Q: The target is the Activator of Hsp90 ATPase homologue 1/2-like C-terminal domain-containing protein from Alteromonas.

Target sequence: MYHFTLNVTFHAPLTPIYEAFHKPGMLMEWFAPGEAMVAQVMSDFEEGGRYRIVLQEPSGQQYSLTGQYTHIVPNEHLAFSWAWEDNEEESIMTAVEIRFEAEDADTTTVTLTQTGFMNEEERDQHQNGWMSCLEQLATLPLSDAFHDNASHSERQ

Starting minibinder: MEVEARLDRRYGQFIVRLRLPGGEREFKVTFPFPPSPRTRFFEFAFLVPVDDDEEYRIYLTYDLREGRIVDVEARRRRRR

Predicted complex (target, then binder):
């Protein structure tokens, strides 16, 4: 079994960074590598709850990611399973664990580990995909509570 | 812009109606699995293309106990 760990520091407070990993509106903004985009997010954010994220390539081709939340500690820890549905190899399931730590009021370190890969190529592809997504997350304006209000400000 | 949604329990679908400048559009968002019995608030988001250059991003929170939307947001984004 193969794994990787990423350790990334963001210039943003802890709670906005934590929420970016589970709120559908936030995931729509950053959770797609390269030129792909997030087309849909559905999340039952409870331990034992399930999620689905649909990614779409510029060609229009879609890939569905699904999993189950296995551990939730607000502002500290998320863990969930990870499997691709557009592949009949349903036995290829990995696990993601993410820890969040405030370095100070405006700086947050995320430690992400993904385990359960059957080969190095799949492990490396996922690691590269995560790095691409996390670079996009770093560009979001997550530095204050006004950002959370801005997420709701366009509803009528 | 106005957004309405209702849950069609027969098919596990949200029927979402969106009033756009070009008229009303209706979307069906189907659950892959039923929510946990303990789940009260169900959150989801999806894209609505407007044309080649623009899209709406729709964010919804639905109260499964009360059977109604409790939060909705729509953002218009230029794709290029």
């Amino acid at each position: 079994m193969y794994h990787f760990t990423l350790n990334v520091t963001f210039h943003a407070p802890l709670t906005p960074i934590y929420e970016a990993f589970h709120k559908p509106g936030m995931l729509m903004e950053w959770f797609a590598p390269g030129e792909a985009m997030v087309a849909q997010v559905m999340s039952d954010f409870e331990e034992g709850g399930r999620y689905r994220i649909v990614l779409q390539e510029p060609s229009g081709q879609q890939y569905s990611l699904t999993g189950q939340y296995t551990h939730i500690v607000p502002n500290e820890h998320l863990a969930f399973s990870w499997a691709w549905e557009d592949n009949e190899e349903e036995s290829i399931m990995t696990a993601v664990e993410i820890r969040f730590e405030a370095e100070d009021a405006d700086t947050t370190t995320v430690t992400l580990t993904q385990t359960g890969f059957m080969n190095e190529e799949e492990r490396d592809q996922h690691q590269n995909g995560w790095m691409s997504c996390l670079e996009q997350l770093a560009t979001l304006p997550l530095s204050d509570a006004f950002h959370d209000n801005a997420s709701h400000s366009e509803r009528q | 812009m106005e957004v309405e949604a209702r849950l069609d329990r027969r098919y596990g679908q949200f029927i979402v109606r969106l009033r756009l400048p070009g008229g009303e559009r209706e979307f069906k968002v189907t659950f892959p699995f039923p929510p946990s019995p303990r789940t009260r608030f169900f959150e989801f988001a999806f894209l609505v293309p407007v044309d080649d250059d623009e899209e709406y991003r729709i964010y919804l929170t639905y109260d499964l106990r009360e059977g109604r939307i409790v939060d909705v947001e729509a953002r218009r984004r230029r794709r290029r």

A: Every structure and binding outcome here comes from computation, not experiment.

Q: What do the binder substitutions Phe33Ile and Glu43Asp do?

A: Predicted affinity decreases sharply. Phe33 lies against target Arg50, and Glu43 forms a salt bridge with target Lys23. The mutant has no reliable pose, perhaps because smaller side chains cannot reach these partners.

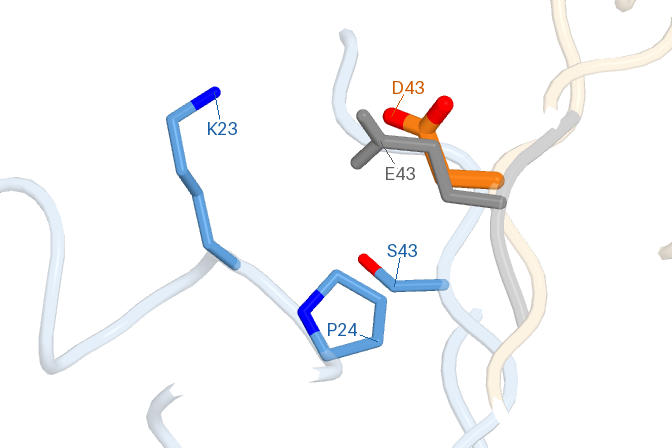
Glu43Asp beside target Lys23, Pro24 and Ser43, with the old side chain gray, the new one orange and target residues blue. Here and below, any dashes link polar atoms that lie close in one sampled model; the text counts only contacts that most of the models share.

Q: What about Ala45Gln with Leu47Phe?

A: Computed binding goes far down, leaving the placement uncertain. Both original residues touch target Met28, and their backbones hydrogen-bond to target Val41 and Ala39. Added bulk may disturb this strand pairing.

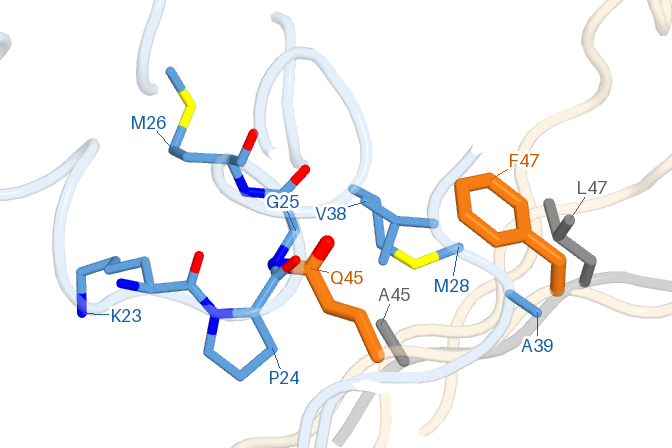
Ala45Gln and Leu47Phe laid onto the baseline pose, near target Pro24, Met28 and Ala39.

Q: And Met1Gln with Arg77Gly?

A: The pair is predicted to be very damaging, with no dependable pose. Met1 has no steady contact, whereas Arg77 pairs with target Glu29. Losing that salt bridge is a plausible cause, though it isn't tested alone.

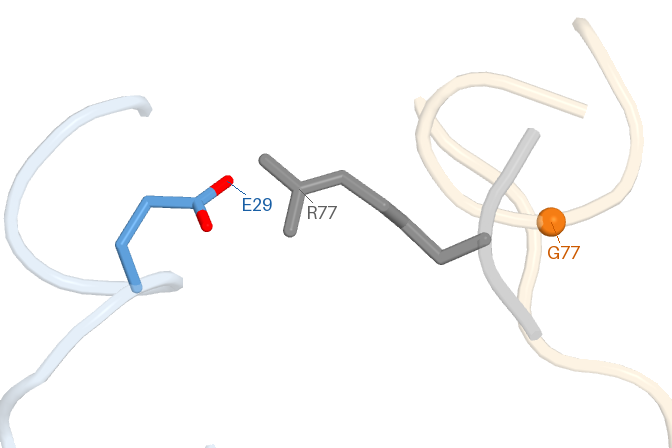
Arg77Gly laid onto the baseline pose, beside target Glu29.

Q: How do Phe42Asp and Glu73Tyr fare?

A: Predicted binding is weaker, and the pose is unresolved. In the baseline, Phe42 rests on target Met42 and Asp44, and Glu73 on target Ser151. The new aspartate might be repelled by target Asp44.

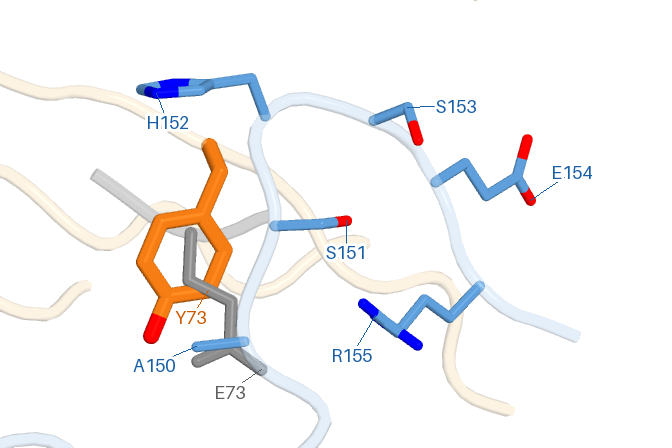
Glu73Tyr near target Ala150, Ser151 and His152.

Q: What happens with Ala45Pro and Glu73Gln?

A: They are computed to be unfavorable, and no clear pose emerges. Proline lacks an amide hydrogen, so it could disrupt backbone pairing with target Val41. The effect of Glu73Gln can't be separated.

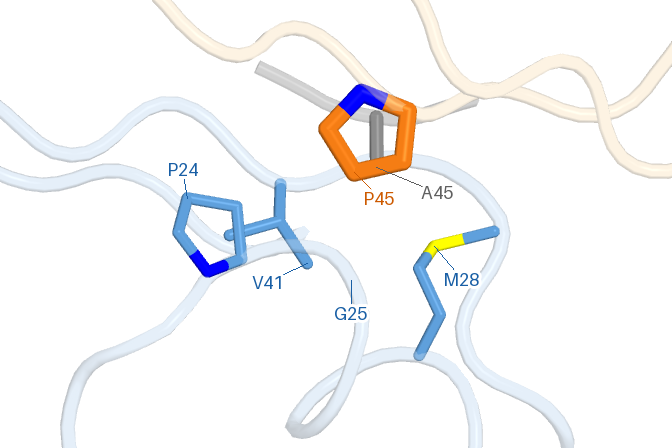
Ala45Pro near target Pro24, Met28 and Val41.

Q: And Phe44Asn with Glu73Gly?

A: Predicted affinity decreases, and the binder shifts. Asn44 still meets target Met42, but a polar amide probably suits methionine less well. Position 73 gives up target Ser151 and only grazes target His152.

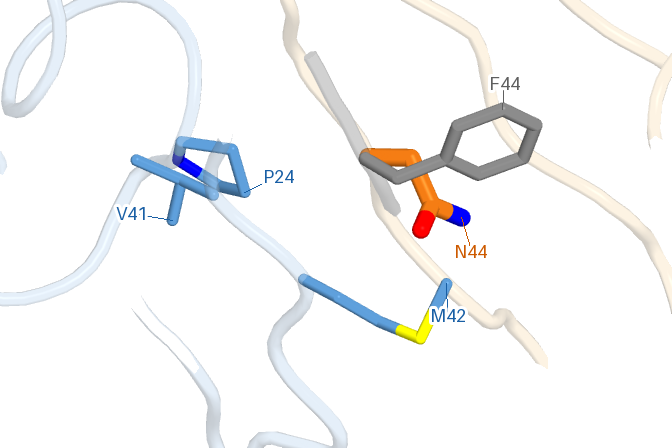
Phe44Asn near target Pro24, Val41 and Met42.

Q: What about Thr30Asp with Tyr59Lys?

A: Predicted binding is much stronger, making this mutant the baseline. Lys59 keeps the contact with target Gly25, and Asp30 only brushes target Gln40, Met42 and Arg52, which explains little. The gain may be indirect: binder Phe14 and Val29 replace Pro32 against target Met42, and binder Arg38 gains a salt bridge to target Glu46.

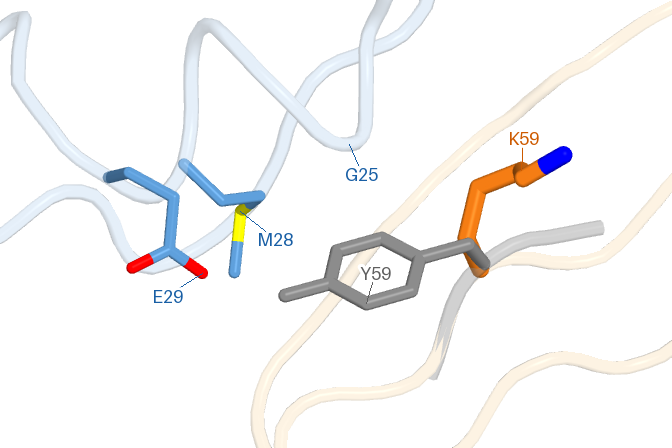
Tyr59Lys near target Gly25, Met28 and Glu29.

Q: How do Phe44Trp and Phe46Asn compare with that baseline?

A: Computed binding goes down steeply, with no trustworthy pose. The two phenylalanines cover target Met42 and Gln40. Tryptophan may crowd the first site, or asparagine may be too polar for the second.

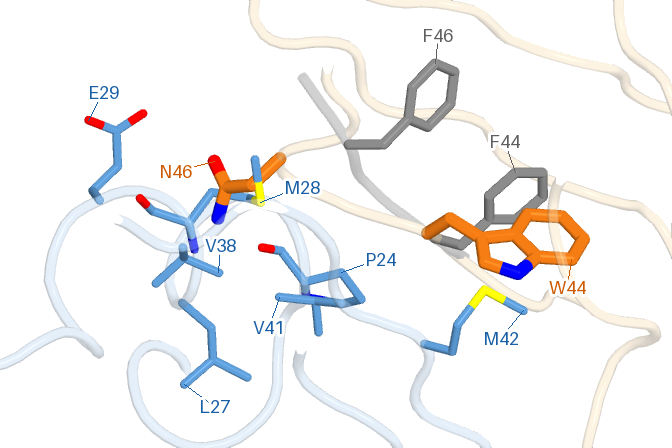
Phe44Trp and Phe46Asn laid onto the baseline pose, near target Met28, Val41 and Met42.

Q: And Phe46Gln with Arg57Val?

A: Together they are computed to be highly unfavorable. They remove a ring from target Gln40, along with Arg57's bonds to target Met28 and Glu29. With the mutant's pose uncertain, neither substitution can be singled out.

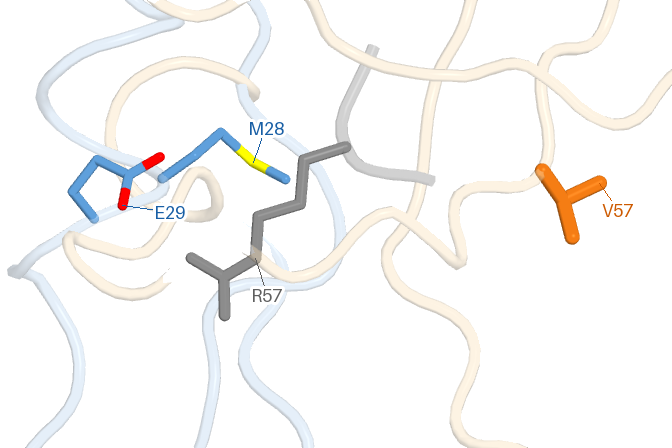
Arg57Val laid onto the baseline pose, beside target Met28 and Glu29.

Q: What do Pro35Trp, Phe42Ile and Ala45Leu do?

A: Predicted affinity decreases greatly, and the binder can't be placed reliably. Pro35 hardly reaches the target, while Phe42 spans target Met42 to Asp44. Ala45 sits against target Pro24 and Met28, where leucine may not fit.

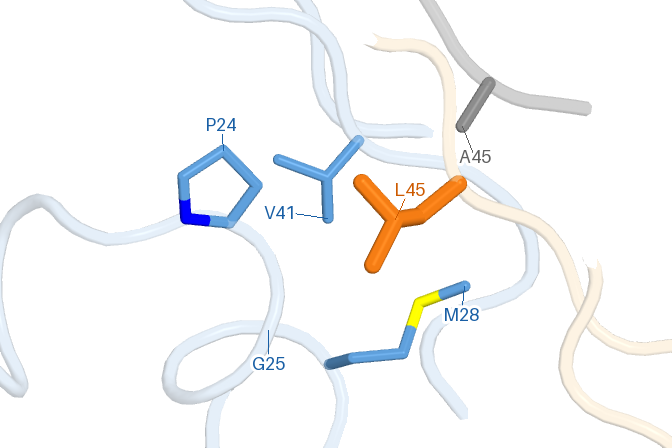
Ala45Leu near target Pro24, Met28 and Val41.

Q: And Thr39Ser, Phe42Ile and Phe44Leu?

A: This set is predicted to be advantageous and joins the baseline. Ser39 keeps the hydrogen bond to target Asp44, and Ile42 and Leu44 still touch target Met42, so rings seem unnecessary there. The pose shifts, and binder Glu43 regains its salt bridge to target Lys23 and backbone bond with target Ser43, although Arg38's salt bridge is lost.

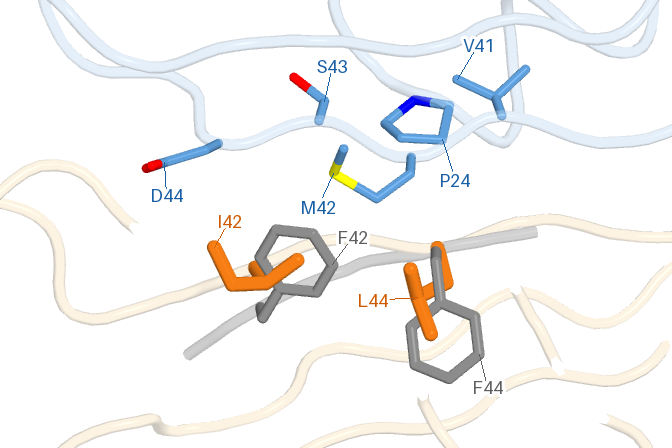
Phe42Ile and Phe44Leu along target Val41, Met42, Ser43 and Asp44.

Q: What about Lys28Val, Phe33Tyr and Ser36Phe?

A: Predicted binding is far weaker. Val28 gains a backbone hydrogen bond to target Gln40, but position 33 leaves target Arg50, Arg52 and Thr66, and position 36 loses its backbone bond to target Asp44. The larger side chains probably rearrange this binder loop.

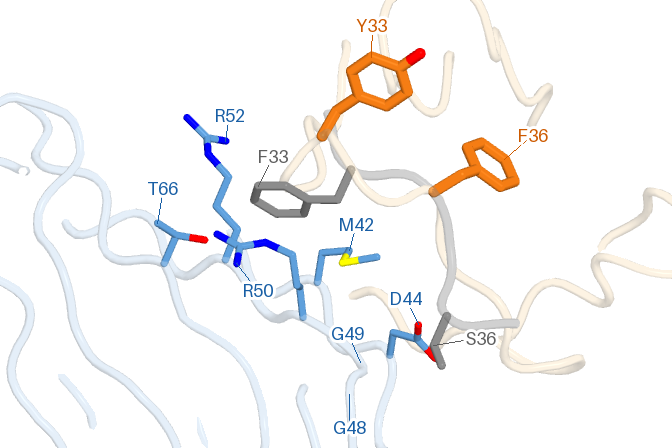
Phe33Tyr and Ser36Phe near target Asp44, Arg50, Arg52 and Thr66.

Q: How do Phe46Leu, Leu47Met and Arg57Met fare?

A: They are predicted to be tolerated, with little change, so the baseline stays. Leu46 remains peripheral, both methionines touch target Met28, and Met47's backbone pairs with target Ala39. Binder Arg75 takes over the salt bridge to target Glu29, possibly compensating for Arg57.

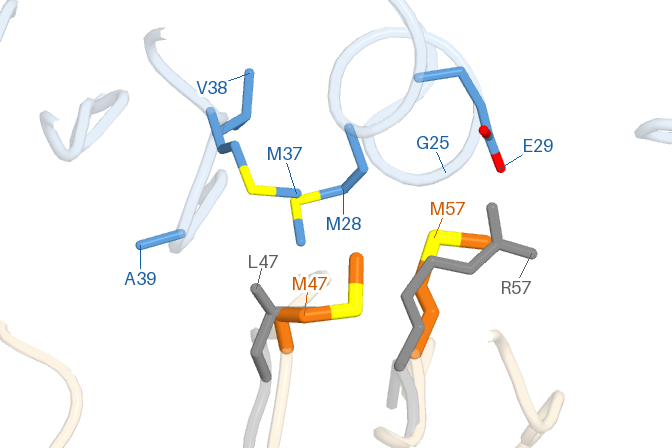
Arg57Met and Leu47Met near target Met28, Glu29 and Ala39.

Q: And Arg57Val with Ile69Val?

A: Computed binding goes up, and both are carried forward. Val57 stays against target Met28, while position 69 has no steady contact. Binder Arg75 now pairs with target Glu29, and Arg77 hydrogen-bonds to target Met28's backbone, apparently covering Arg57's polar role. This casts suspicion on Phe46Gln earlier, though that baseline differs.

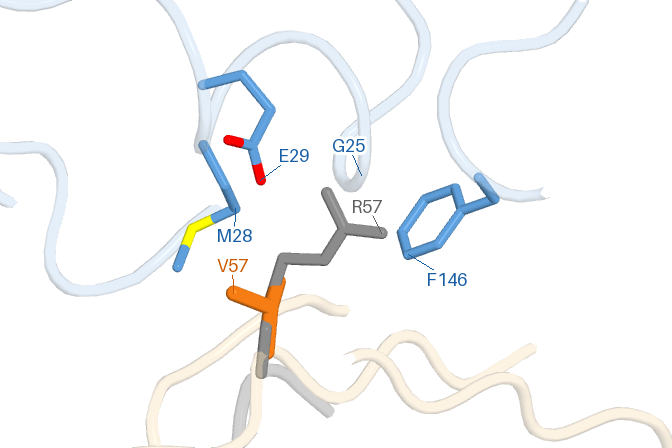
Arg57Val near target Gly25, Met28 and Glu29.

Q: What happens with Phe33Asp and Ala45Thr?

A: The mutant is predicted to be severely damaging to binding. Thr45 keeps alanine's contacts, but Asp33 loses target Met42, Arg50, Arg52 and Thr66. Those arginines seem to prefer a flat ring here to an opposite charge, though contacts lost around target Met28 may also matter.

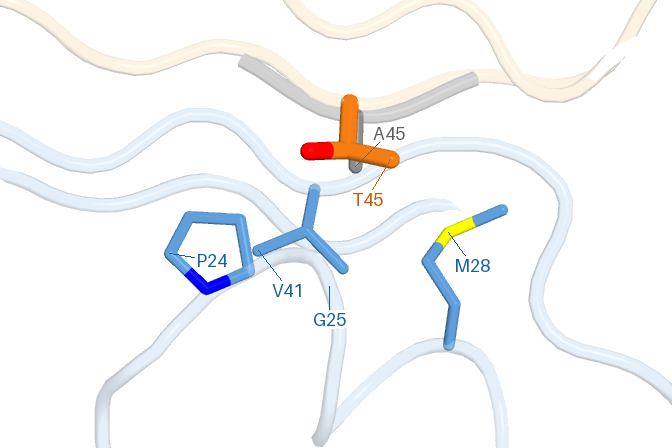
Ala45Thr near target Pro24, Met28 and Val41.

Q: And Ser39Gln with Ala74Gly?

A: Predicted affinity decreases substantially. Gln39 touches target Asp44 without serine's hydrogen bond, perhaps being too long. Position 74 only skims the target's tail either way, but glycine could loosen the binder's strand.

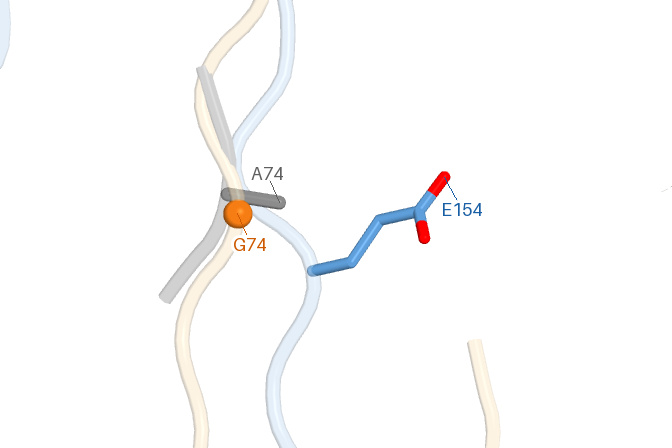
Ala74Gly near target Glu154.

Q: What about Arg38Lys with Val72Asp?

A: Computed binding is about level, and neither is kept. Lysine preserves the positive charge and faint contact with target Glu46 and Glu47, while position 72 has no steady partner before or after.

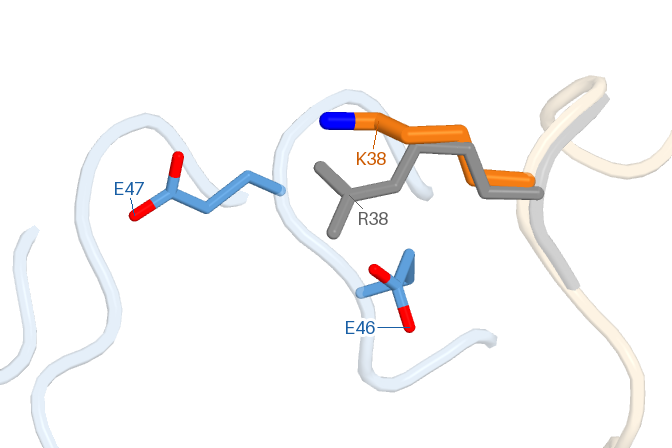
Arg38Lys near target Glu46 and Glu47.

Q: And Val29Leu with Lys59Asp?

A: Predicted affinity increases, and both enter the baseline. Val29 and Lys59 make only glancing contacts, whereas the longer Leu29 reaches target Met42 and Asp59 hydrogen-bonds to target Gly25's backbone. Binder Asp30 also gains a backbone bond to target Arg52, and Phe31 settles against target Arg50 and Tyr51. Either substitution could be responsible.

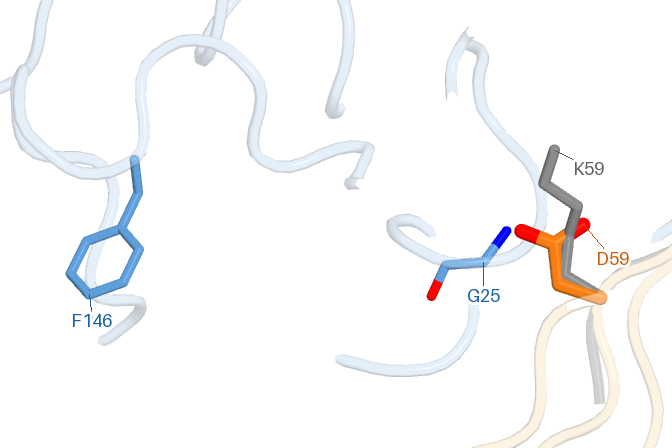
Lys59Asp near target Gly25 and Phe146.

Q: Which design is best overall?

A: That last mutant, whose interface is confidently modelled and whose predicted binding is far stronger than the starting design's. It carries Val29Leu, Thr30Asp, Thr39Ser, Phe42Ile, Phe44Leu, Arg57Val, Tyr59Asp and Ile69Val.

Final sequence: MEVEARLDRRYGQFIVRLRLPGGEREFKLDFPFPPSPRSRFIELAFLVPVDDDEEYVIDLTYDLREGRVVDVEARRRRRR

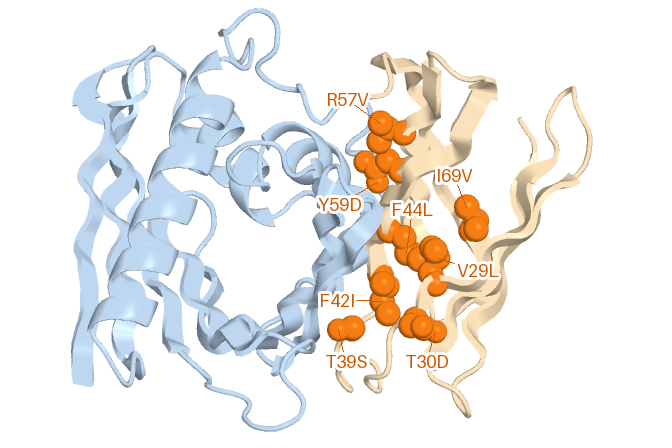
The final complex, with the target pale blue, the binder pale orange and side chains that differ from the start as orange spheres.

Q: What does this target want from a binder?

A: The predictions favor a strand whose backbone, at Glu43 and Ala45, pairs with target Ser43 and Val41. Around it, they favor aliphatic side chains: Leu29 and Leu44 on target Met42, Leu47 and Val57 on target Met28, and Ile42 against target Asp44.

In the binder's loop, they favor Phe31 and Phe33 against target Arg50 and Arg52, with small residues at 36 and 39 hydrogen-bonding to target Asp44. Binder Asp59 suits target Gly25's backbone, and Arg75 and Arg77 complement target Glu29.

They disfavor larger residues or proline at binder position 45, replacing Phe33, bulk at 36 or 39, aspartate at 42, asparagine or tryptophan at 44, amides at 46, and glycine in the last strand. Since every mutant combines substitutions, these individual preferences remain inferences.